The surface this binder covers is made of a helix, the beta strands beside it and a short loop, with hydrophobic side chains lying among charged ones. It belongs to a DUF1491 family protein from Cohaesibacter, and the binder is a 118-residue nanobody. All structures and binding effects described here are computed, not measured in a laboratory.

Target sequence: MRLTSDLWVSAYLRRRNSAGKPSVLVRRGAKEAGAIFVRVDRLDGTHDLYEPASQLSYSEDNSRQGDRLFRRCLEAVSTFDIMDRLEKEAKFDSDFWVVETECADAGHDLMLADD

Starting nanobody: QVQLQESGGGLVQAGGSLRLSCTTSGFTISDYELSWFRQAPGEEREFVGRIWWDDGDTRYADSVKGRFTISRDNAKNTFYLQMNSLKTEDTAVYYCAAANFYLMESYWGQGTQVTVSS

The predicted pose of the binder on its target:
């Protein structure tokens, strides 16, 4: 069984903050199935944005485990670039979540789609 | 009420210089990322450069690096775009902007026209 979006976000934020990686909820979305976007602070003045991976990226195994897969859609960009992307998302679906976390290297704890 | 107002646009010959100003009010400027953008007719809006208000650190698009400089005046709540060695491809409407990601807020000025003649 896949976690609802609110429980996934809650667990992610708790895990990151307990590991000493400051993380915050920026935008609340739909409780059950709101899409989850993650902004990663690269600690160099730029940010990455991760979006939900397409349903085509899921295998039978990770679908059964209830994994949420992500894909990096923006790399090393400004806050304006991220907000522009999210404004476009809001025109399509306004019920999405936004969280932010710090990442030193590959330590963002997101499950990534194979690409 | 939040306001950003550009000034200083105009007509200039290629190779010349121009300084744009963005005067801000209605928000705590140090909480915001401050940027210049430009848009030529028929083109998408293009990032020009950014300043972090608190330490004055700047970043520029490759197309303007070495020619454009962003600075600030804390006492006037104003930041500037100094444009040197202007080229005809710099012709555009220039916008200043401020963003705060944690509030999901962004604000834009109305734009000022810069025209570089050959």
């Amino acid at each position: 069984m896949r976690l609802t979006s609110d429980l996934w976000v809650s667990a992610y934020l708790r895990r990151r903050n307990s590991a000493g990686k400051p993380s915050v909820l920026v935008r609340r979305g739909a409780k059950e199935a709101g899409a989850i976007f993650v902004r990663v602070d690269r600690l160099d003045g730029t940010h990455d944005l991760y979006e939900p991976a397409s349903q085509l990226s899921y295998s039978e195994d990770n679908s059964r485990q209830g994994d949420r897969l992500f894909r990096r859609c923006l790399e090393a960009v400004s806050t304006f670039d991220i907000m522009d992307r999210l404004e476009k998302e809001a025109k399509f679906d306004s019920d999405f979540w936004v969280v932010e976390t710090e990442c030193a290297d590959a330590g963002h704890d997101l499950m990534l789609a194979d690409d | 009420q939040v306001q950003l107002q550009e000034s200083g646009g105009g007509l200039v010959q290629a190779g010349g210089s121009l300084r744009l100003s963005c005067t801000t009010s209605g928000f705590t400027i140090s909480d915001y990322e401050l940027s210049w953008f430009r848009q030529a007719p028929g083109e998408e809006r293009e990032f020009v450069g950014r300043i972090w208000w608190d330490d004055g650190d700047t970043r520029y698009a490759d197309s303007v690096k070495g020619r454009f400089t962003i600075s600030r005046d804390n006492a006037k709540n104003t930041f500037y775009l100094q444009m040197n060695s202007l080229k005809t491809e710099d012709t555009a409407v220039y916008y200043c902007a401020a963003a705060n990601f944690y509030l999901m807020e962004s604000y834009w000025g109305q734009g000022t026209q810069v025209t570089v003649s050959s």

Numbering runs sequentially along each chain, without an antibody scheme. At the outset, binder Phe101 in CDR3, the third binding loop, lies between the target's helix and strands, while binder Glu33, Ser35, Phe37, Ala97, Ala99 and Trp108 surround target Phe80. Each candidate is built on, and compared with, the best design so far, called the baseline.

The first candidate changes Arg50 to Glu in CDR2 and Phe101 to Glu in CDR3, and is predicted to be highly detrimental to binding. Arg50 only grazes the target, but Phe101 contacts target Val26, Ile82, Leu86 and Val98, among others. The variant has no reliable bound arrangement. Placing a carboxylate in that greasy site is a likely cause, though neither mutation is tested alone.

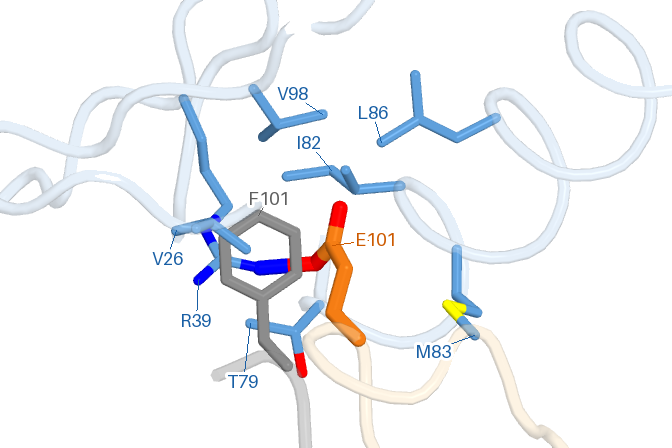
Phe101 to Glu near target Val26, Ile82 and Leu86, with the old side chain gray, the new one orange and target residues blue. Dashes in these pictures mark polar contacts in a single prediction; the text follows the consensus of the predictions, so the two can differ.

Met104 to Leu, in CDR3, gives about the same predicted affinity and is not kept. Methionine rests against target Val26 and Leu86, whereas the shorter, branched leucine keeps only Val26. Either hydrophobic side chain seems acceptable in this pose.

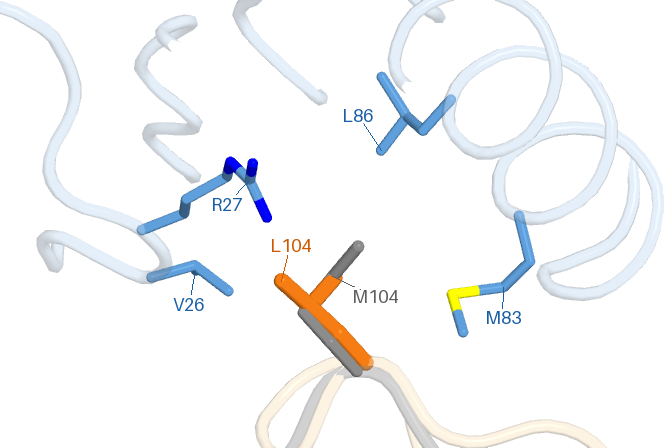
Met104 to Leu beside target Val26, Met83 and Leu86.

Phe101 to Val with Tyr102 to Phe is computed to bind far worse than the baseline. Valine lacks the ring's reach between helix and strands, and phenylalanine lacks the hydroxyl with which Tyr102 can hydrogen-bond to target Glu100. No dependable pose remains, so simply keeping these positions hydrophobic appears insufficient.

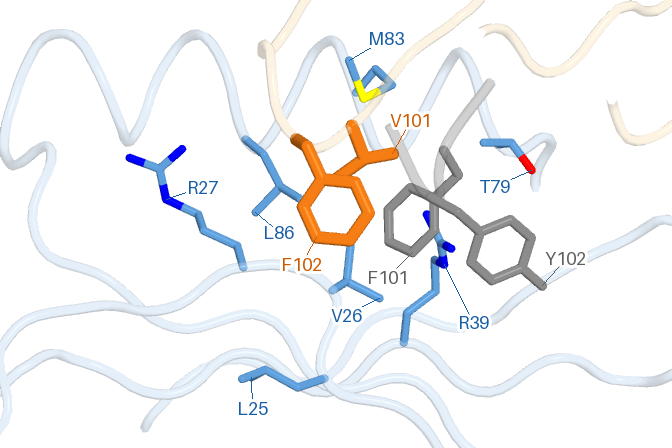
Phe101 to Val and Tyr102 to Phe near target Val26, Arg39 and Leu86.

For Arg50 to Tyr with Glu105 to Pro, predicted binding is sharply down. Both original residues only brush the target, Arg50 near Gly45 and Glu105 at Met83, yet the variant cannot be placed with confidence. Lost contacts explain little, though proline might distort CDR3 by restricting its backbone.

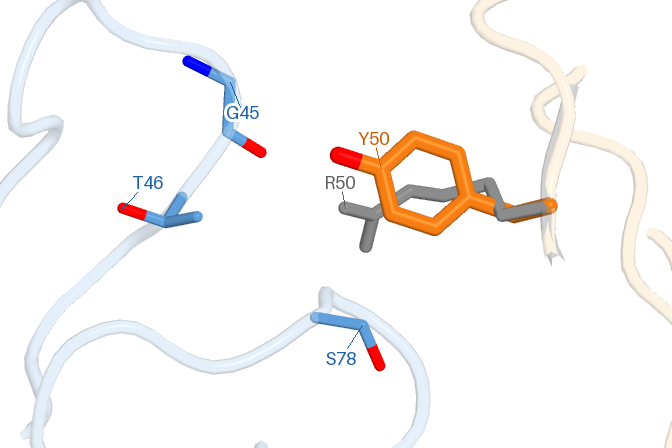
Arg50 to Tyr, laid onto the earlier pose, near target Gly45, Thr46 and Ser78.

Carrying Glu33 to Tyr in CDR1, the binder is expected to attach much less firmly. Glu33 hydrogen-bonds to both the backbone and side chain of target Thr79. A bulky ring probably cannot reproduce that geometry, and no convincing complex forms. The starting design remains the baseline.

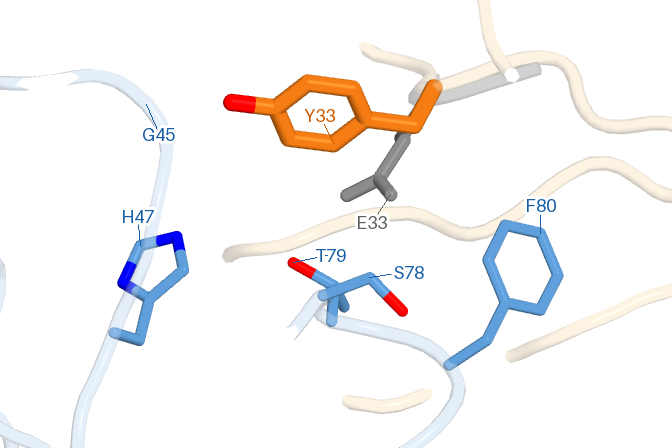
Glu33 to Tyr, laid onto the earlier pose, beside target Thr79 and Phe80.

With Tyr102 to Asp, the modelled interaction is stronger, making this the new baseline. Residue 102 gives up target Val24 and Glu100 for a backbone hydrogen bond to target Arg27, and the whole pose shifts. Binder Glu33 loses its bond to the target's Thr79 backbone but gains a salt bridge with target Arg39, while framework Phe47 settles against target Gly45. The benefit may come from this repositioning as much as from aspartate itself.

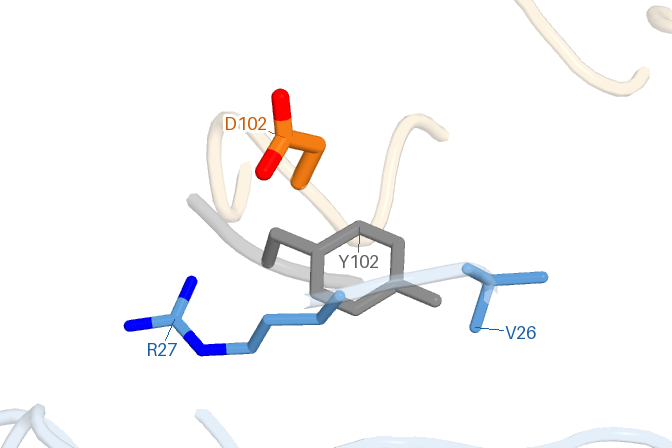
Tyr102 to Asp near target Val26 and Arg27, with the old binder laid onto the new pose.

Met104 to Leu, tried on this baseline, is predicted to be beneficial and is kept. Methionine now touches target Arg27, Met83, Leu86, Glu87 and Phe96, and leucine retains all but Leu86 and Glu87. Binder Ser106 gains contact with target Met83, and binder Arg50 no longer crowds the similarly charged target Arg39, which may help. A mutation that is neutral in one pose can matter in another.

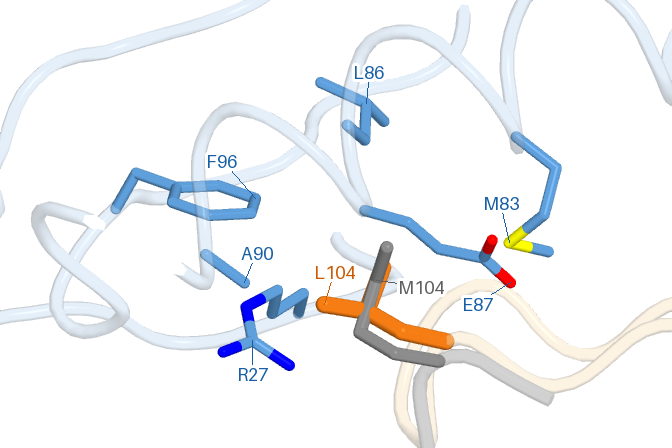
Met104 to Leu among target Arg27, Met83 and Phe96.

Trp52 to Arg in CDR2, with Leu104 to Val, brings a predicted affinity gain, and both carry forward. Where tryptophan simply leans on target Glu100, arginine forms a salt bridge, despite approaching target Arg39. Val104 keeps leucine's partners and adds target Leu86 and Glu87. Either charge pairing or packing could be responsible.

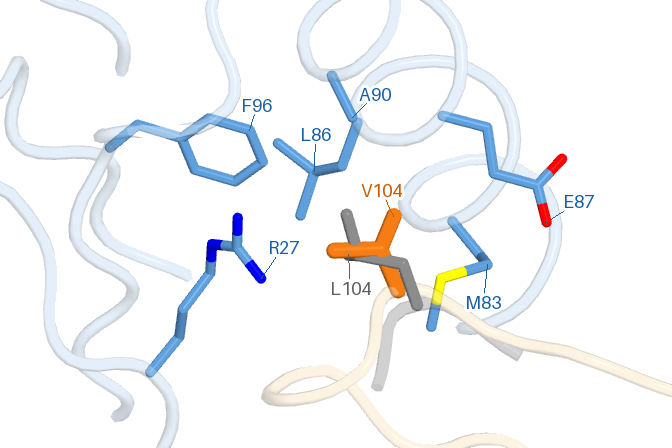
Leu104 to Val among target Met83, Leu86, Glu87 and Phe96.

Glu33 to Arg with Asn100 to Gly is judged far worse in the prediction. Reversing the charge at 33 turns a salt bridge with target Arg39 into probable repulsion. Binder Asn100 hardly meets target Met83, but glycine could loosen CDR3. The variant has no trustworthy pose and is dropped.

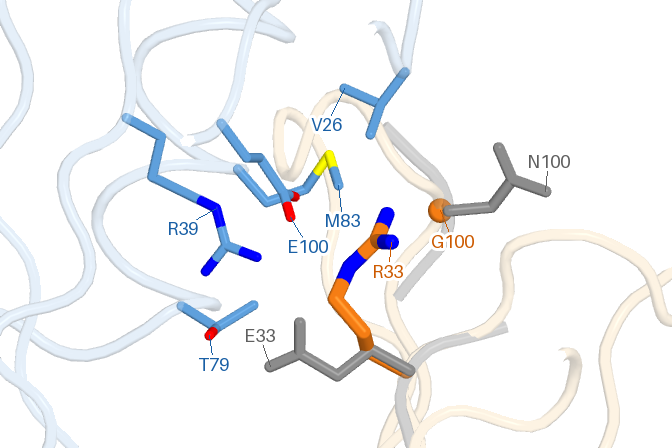
Glu33 to Arg and Asn100 to Gly, laid onto the earlier pose, near target Arg39, Thr79 and Met83.

For Glu105 to Asn alone, computed binding falls steeply, and the baseline stands. Both side chains merely skim target Met83 and Glu87. Binder Phe101 loses its contact with target Ile82, but the contacts do not readily explain so large a drop.

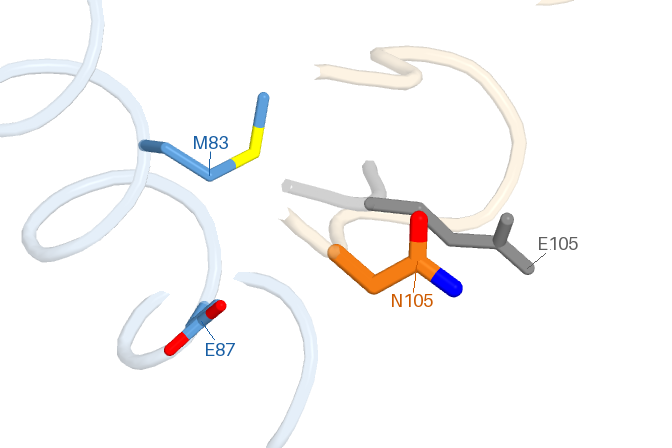
Glu105 to Asn near target Met83 and Glu87.

Carrying Asp102 to Ser, Val104 to Leu and Glu105 to Asn, the binder is expected to hold more firmly, and all three enter the baseline. Ser102 keeps the backbone bond to target Arg27 and adds one to the backbone of target Val26. Leu104 releases target Leu86 and Glu87, and Asn105 stays peripheral. Binder Arg52 switches from target Glu100 to target Glu102, and like-charge encounters at binder positions 33 and 52 disappear. Note that Asn105, costly alone, is tolerated in this company.

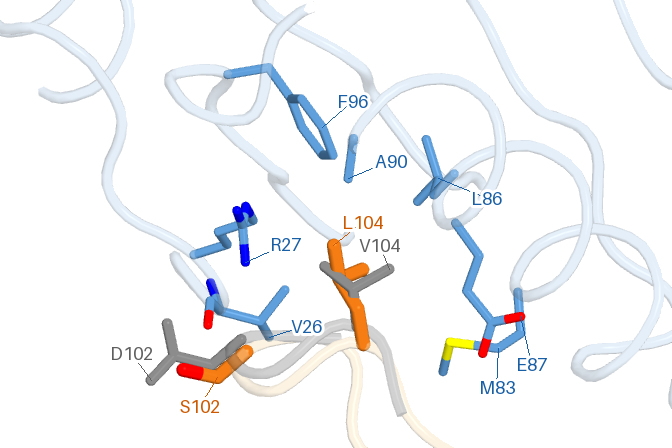
Val104 to Leu and Asp102 to Ser near target Val26, Arg27, Met83 and Phe96.

With Glu33 to Lys, the modelled interaction is far weaker. Glutamate pairs with target Arg39 and hydrogen-bonds to target Thr79, whereas the lysine variant finds no settled pose. Here the charge reversal is isolated, supporting the inference that this site needs an acidic partner.

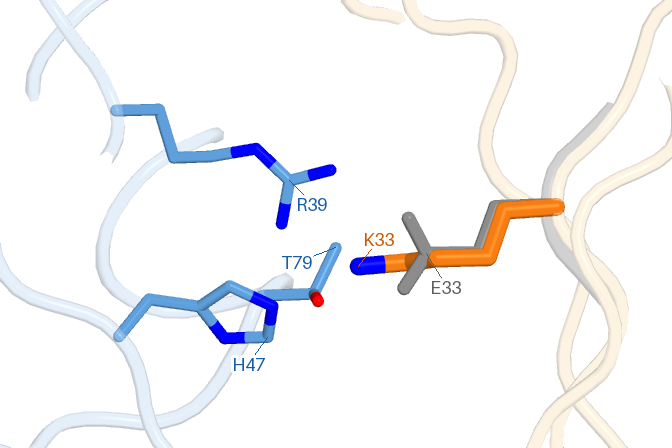
Glu33 to Lys, laid onto the earlier pose, near target Arg39 and Thr79.

Arg59 to Leu in CDR2, with Ser102 to Asp, is predicted to help binding and becomes the baseline. Arginine touches target Leu43, while leucine lies against both Leu43 and Asp44, plausibly a better match for that loop's nonpolar atoms. Asp102 retains only the bond to target Arg27. Binder Arg52 now bridges to both target Glu100 and Glu102, although the like-charge encounters return. The credit cannot be divided between the mutations.

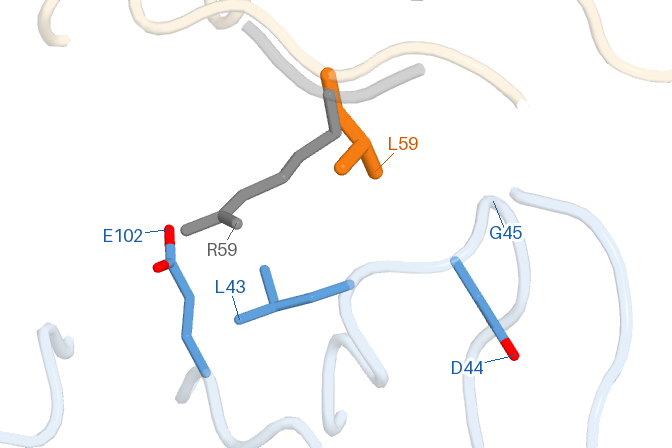
Arg59 to Leu beside target Leu43 and Asp44.

Ala97 to Leu, at the base of CDR3, produces a predicted affinity loss and is discarded. Alanine sits against target Phe80, but leucine meets target Thr79 instead. Binder Phe37 loses Phe80, and binder Glu33 its packing against Thr79, suggesting that the extra bulk crowds the recess holding the target's ring.

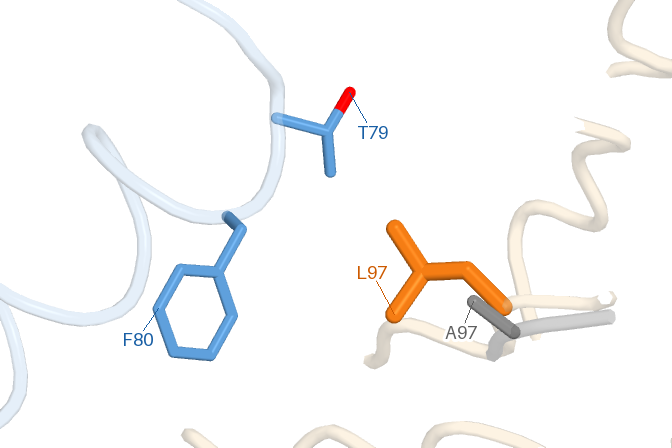
Ala97 to Leu beside target Thr79 and Phe80.

Ser35 to Leu, Asn105 to Gln and Ser106 to Gly together are computed to be roughly equivalent to the baseline, which stays. Leu35 touches target Phe80 as serine does, Gly106 largely lets go of it, and Gln105 remains marginal. Binder Leu104 gains target Leu86 while binder Glu33 loses target Thr79, so gains and losses may cancel.

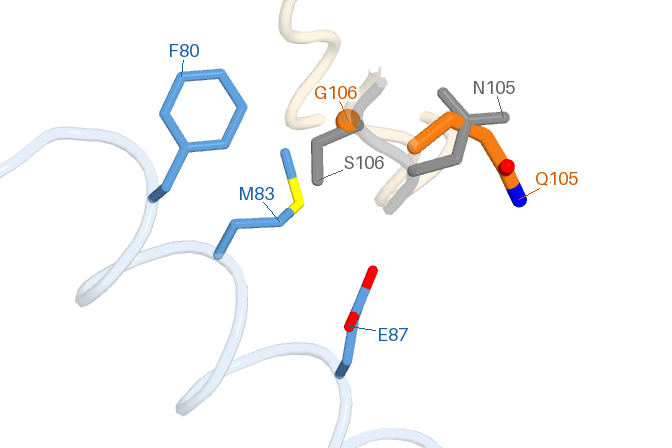
Ser106 to Gly and Asn105 to Gln near target Phe80, Met83 and Glu87.

For Arg52 to Leu with Asp102 to Ser, predicted binding is down by a wide margin. Leu52 makes no lasting contact, forfeiting the salt bridges to target Glu100 and Glu102. Ser102 only brushes target Val26, and binder Glu33 loses its bridge to target Arg39. Since an earlier baseline accommodates Ser102, removing the arginine is the likelier cause.

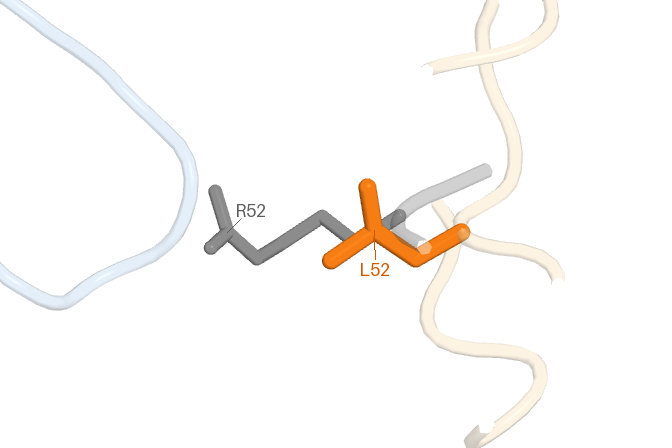
Arg52 to Leu, with the old binder laid onto the new pose and no target residue near enough to draw.

Carrying Ala98 to Leu in CDR3, the binder is expected to attach less firmly. Neither residue does more than graze target Phe80, and binder Glu33 loses its packing against target Thr79. The effect may be indirect, through the shape of the loop.

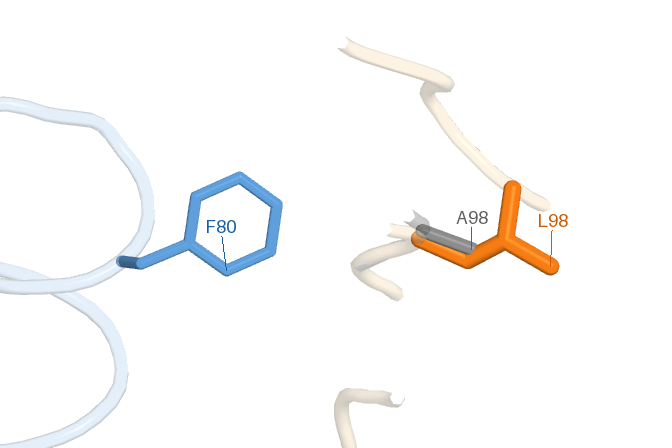
Ala98 to Leu near target Phe80.

With Asp102 to Ile and Ser106 to Arg, the modelled interaction is much weaker than the baseline's. Ile102 preserves the backbone bond to target Arg27. Arg106 keeps target Phe80, reaches Met83 and forms salt bridges with Asp84 and Glu87 on the same helix. However, binder Glu33, Trp53 and Ala99 lose packing against target Thr79, Val24 and Phe80, respectively. New salt bridges apparently need not compensate for a poorer fit elsewhere.

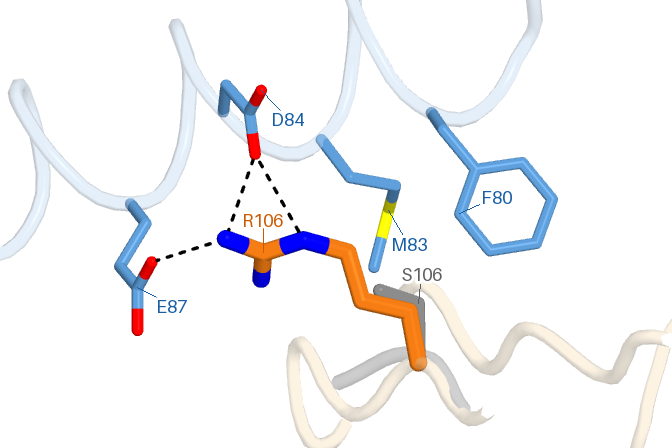
Ser106 to Arg beside target Phe80, Met83, Asp84 and Glu87.

The best design overall is therefore the baseline established by Arg59 to Leu with Ser102 to Asp. It differs from the start by Trp52 to Arg, Arg59 to Leu, Tyr102 to Asp, Met104 to Leu and Glu105 to Asn, and is predicted to bind far better, with a confidently modelled interface.

Final nanobody: QVQLQESGGGLVQAGGSLRLSCTTSGFTISDYELSWFRQAPGEEREFVGRIRWDDGDTLYADSVKGRFTISRDNAKNTFYLQMNSLKTEDTAVYYCAAANFDLLNSYWGQGTQVTVSS

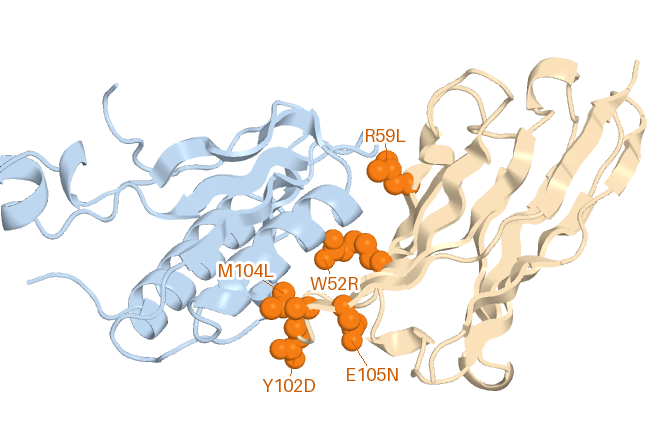
The final complex, with the target pale blue, the binder pale orange and side chains that differ from the start as orange spheres.

Against this target, the predictions favor a hydrophobic center flanked by matched charges. A large aromatic residue at binder position 101 spans target Val26, Ile82, Met83 and Leu86, although its replacements are tested only alongside other mutations. Target Phe80 fits among small binder residues, including Ala97, Ala99 and Ser106, walled by Phe37 and Trp108. Leucine or valine suits binder position 104, and leucine suits 59.

The favored charges are an acid at binder position 33, facing target Arg39 and Thr79, and arginine at 52, facing target Glu100 and Glu102. Binder position 102 does best with a small polar residue, aspartate or in some contexts serine, whose backbone meets target Arg27. The predictions disfavor a positive or aromatic residue at 33, a small or charged one at 101, and added bulk at 97 or 98. They also counsel care at 105, where a residue that scarcely meets the target can still change the outcome.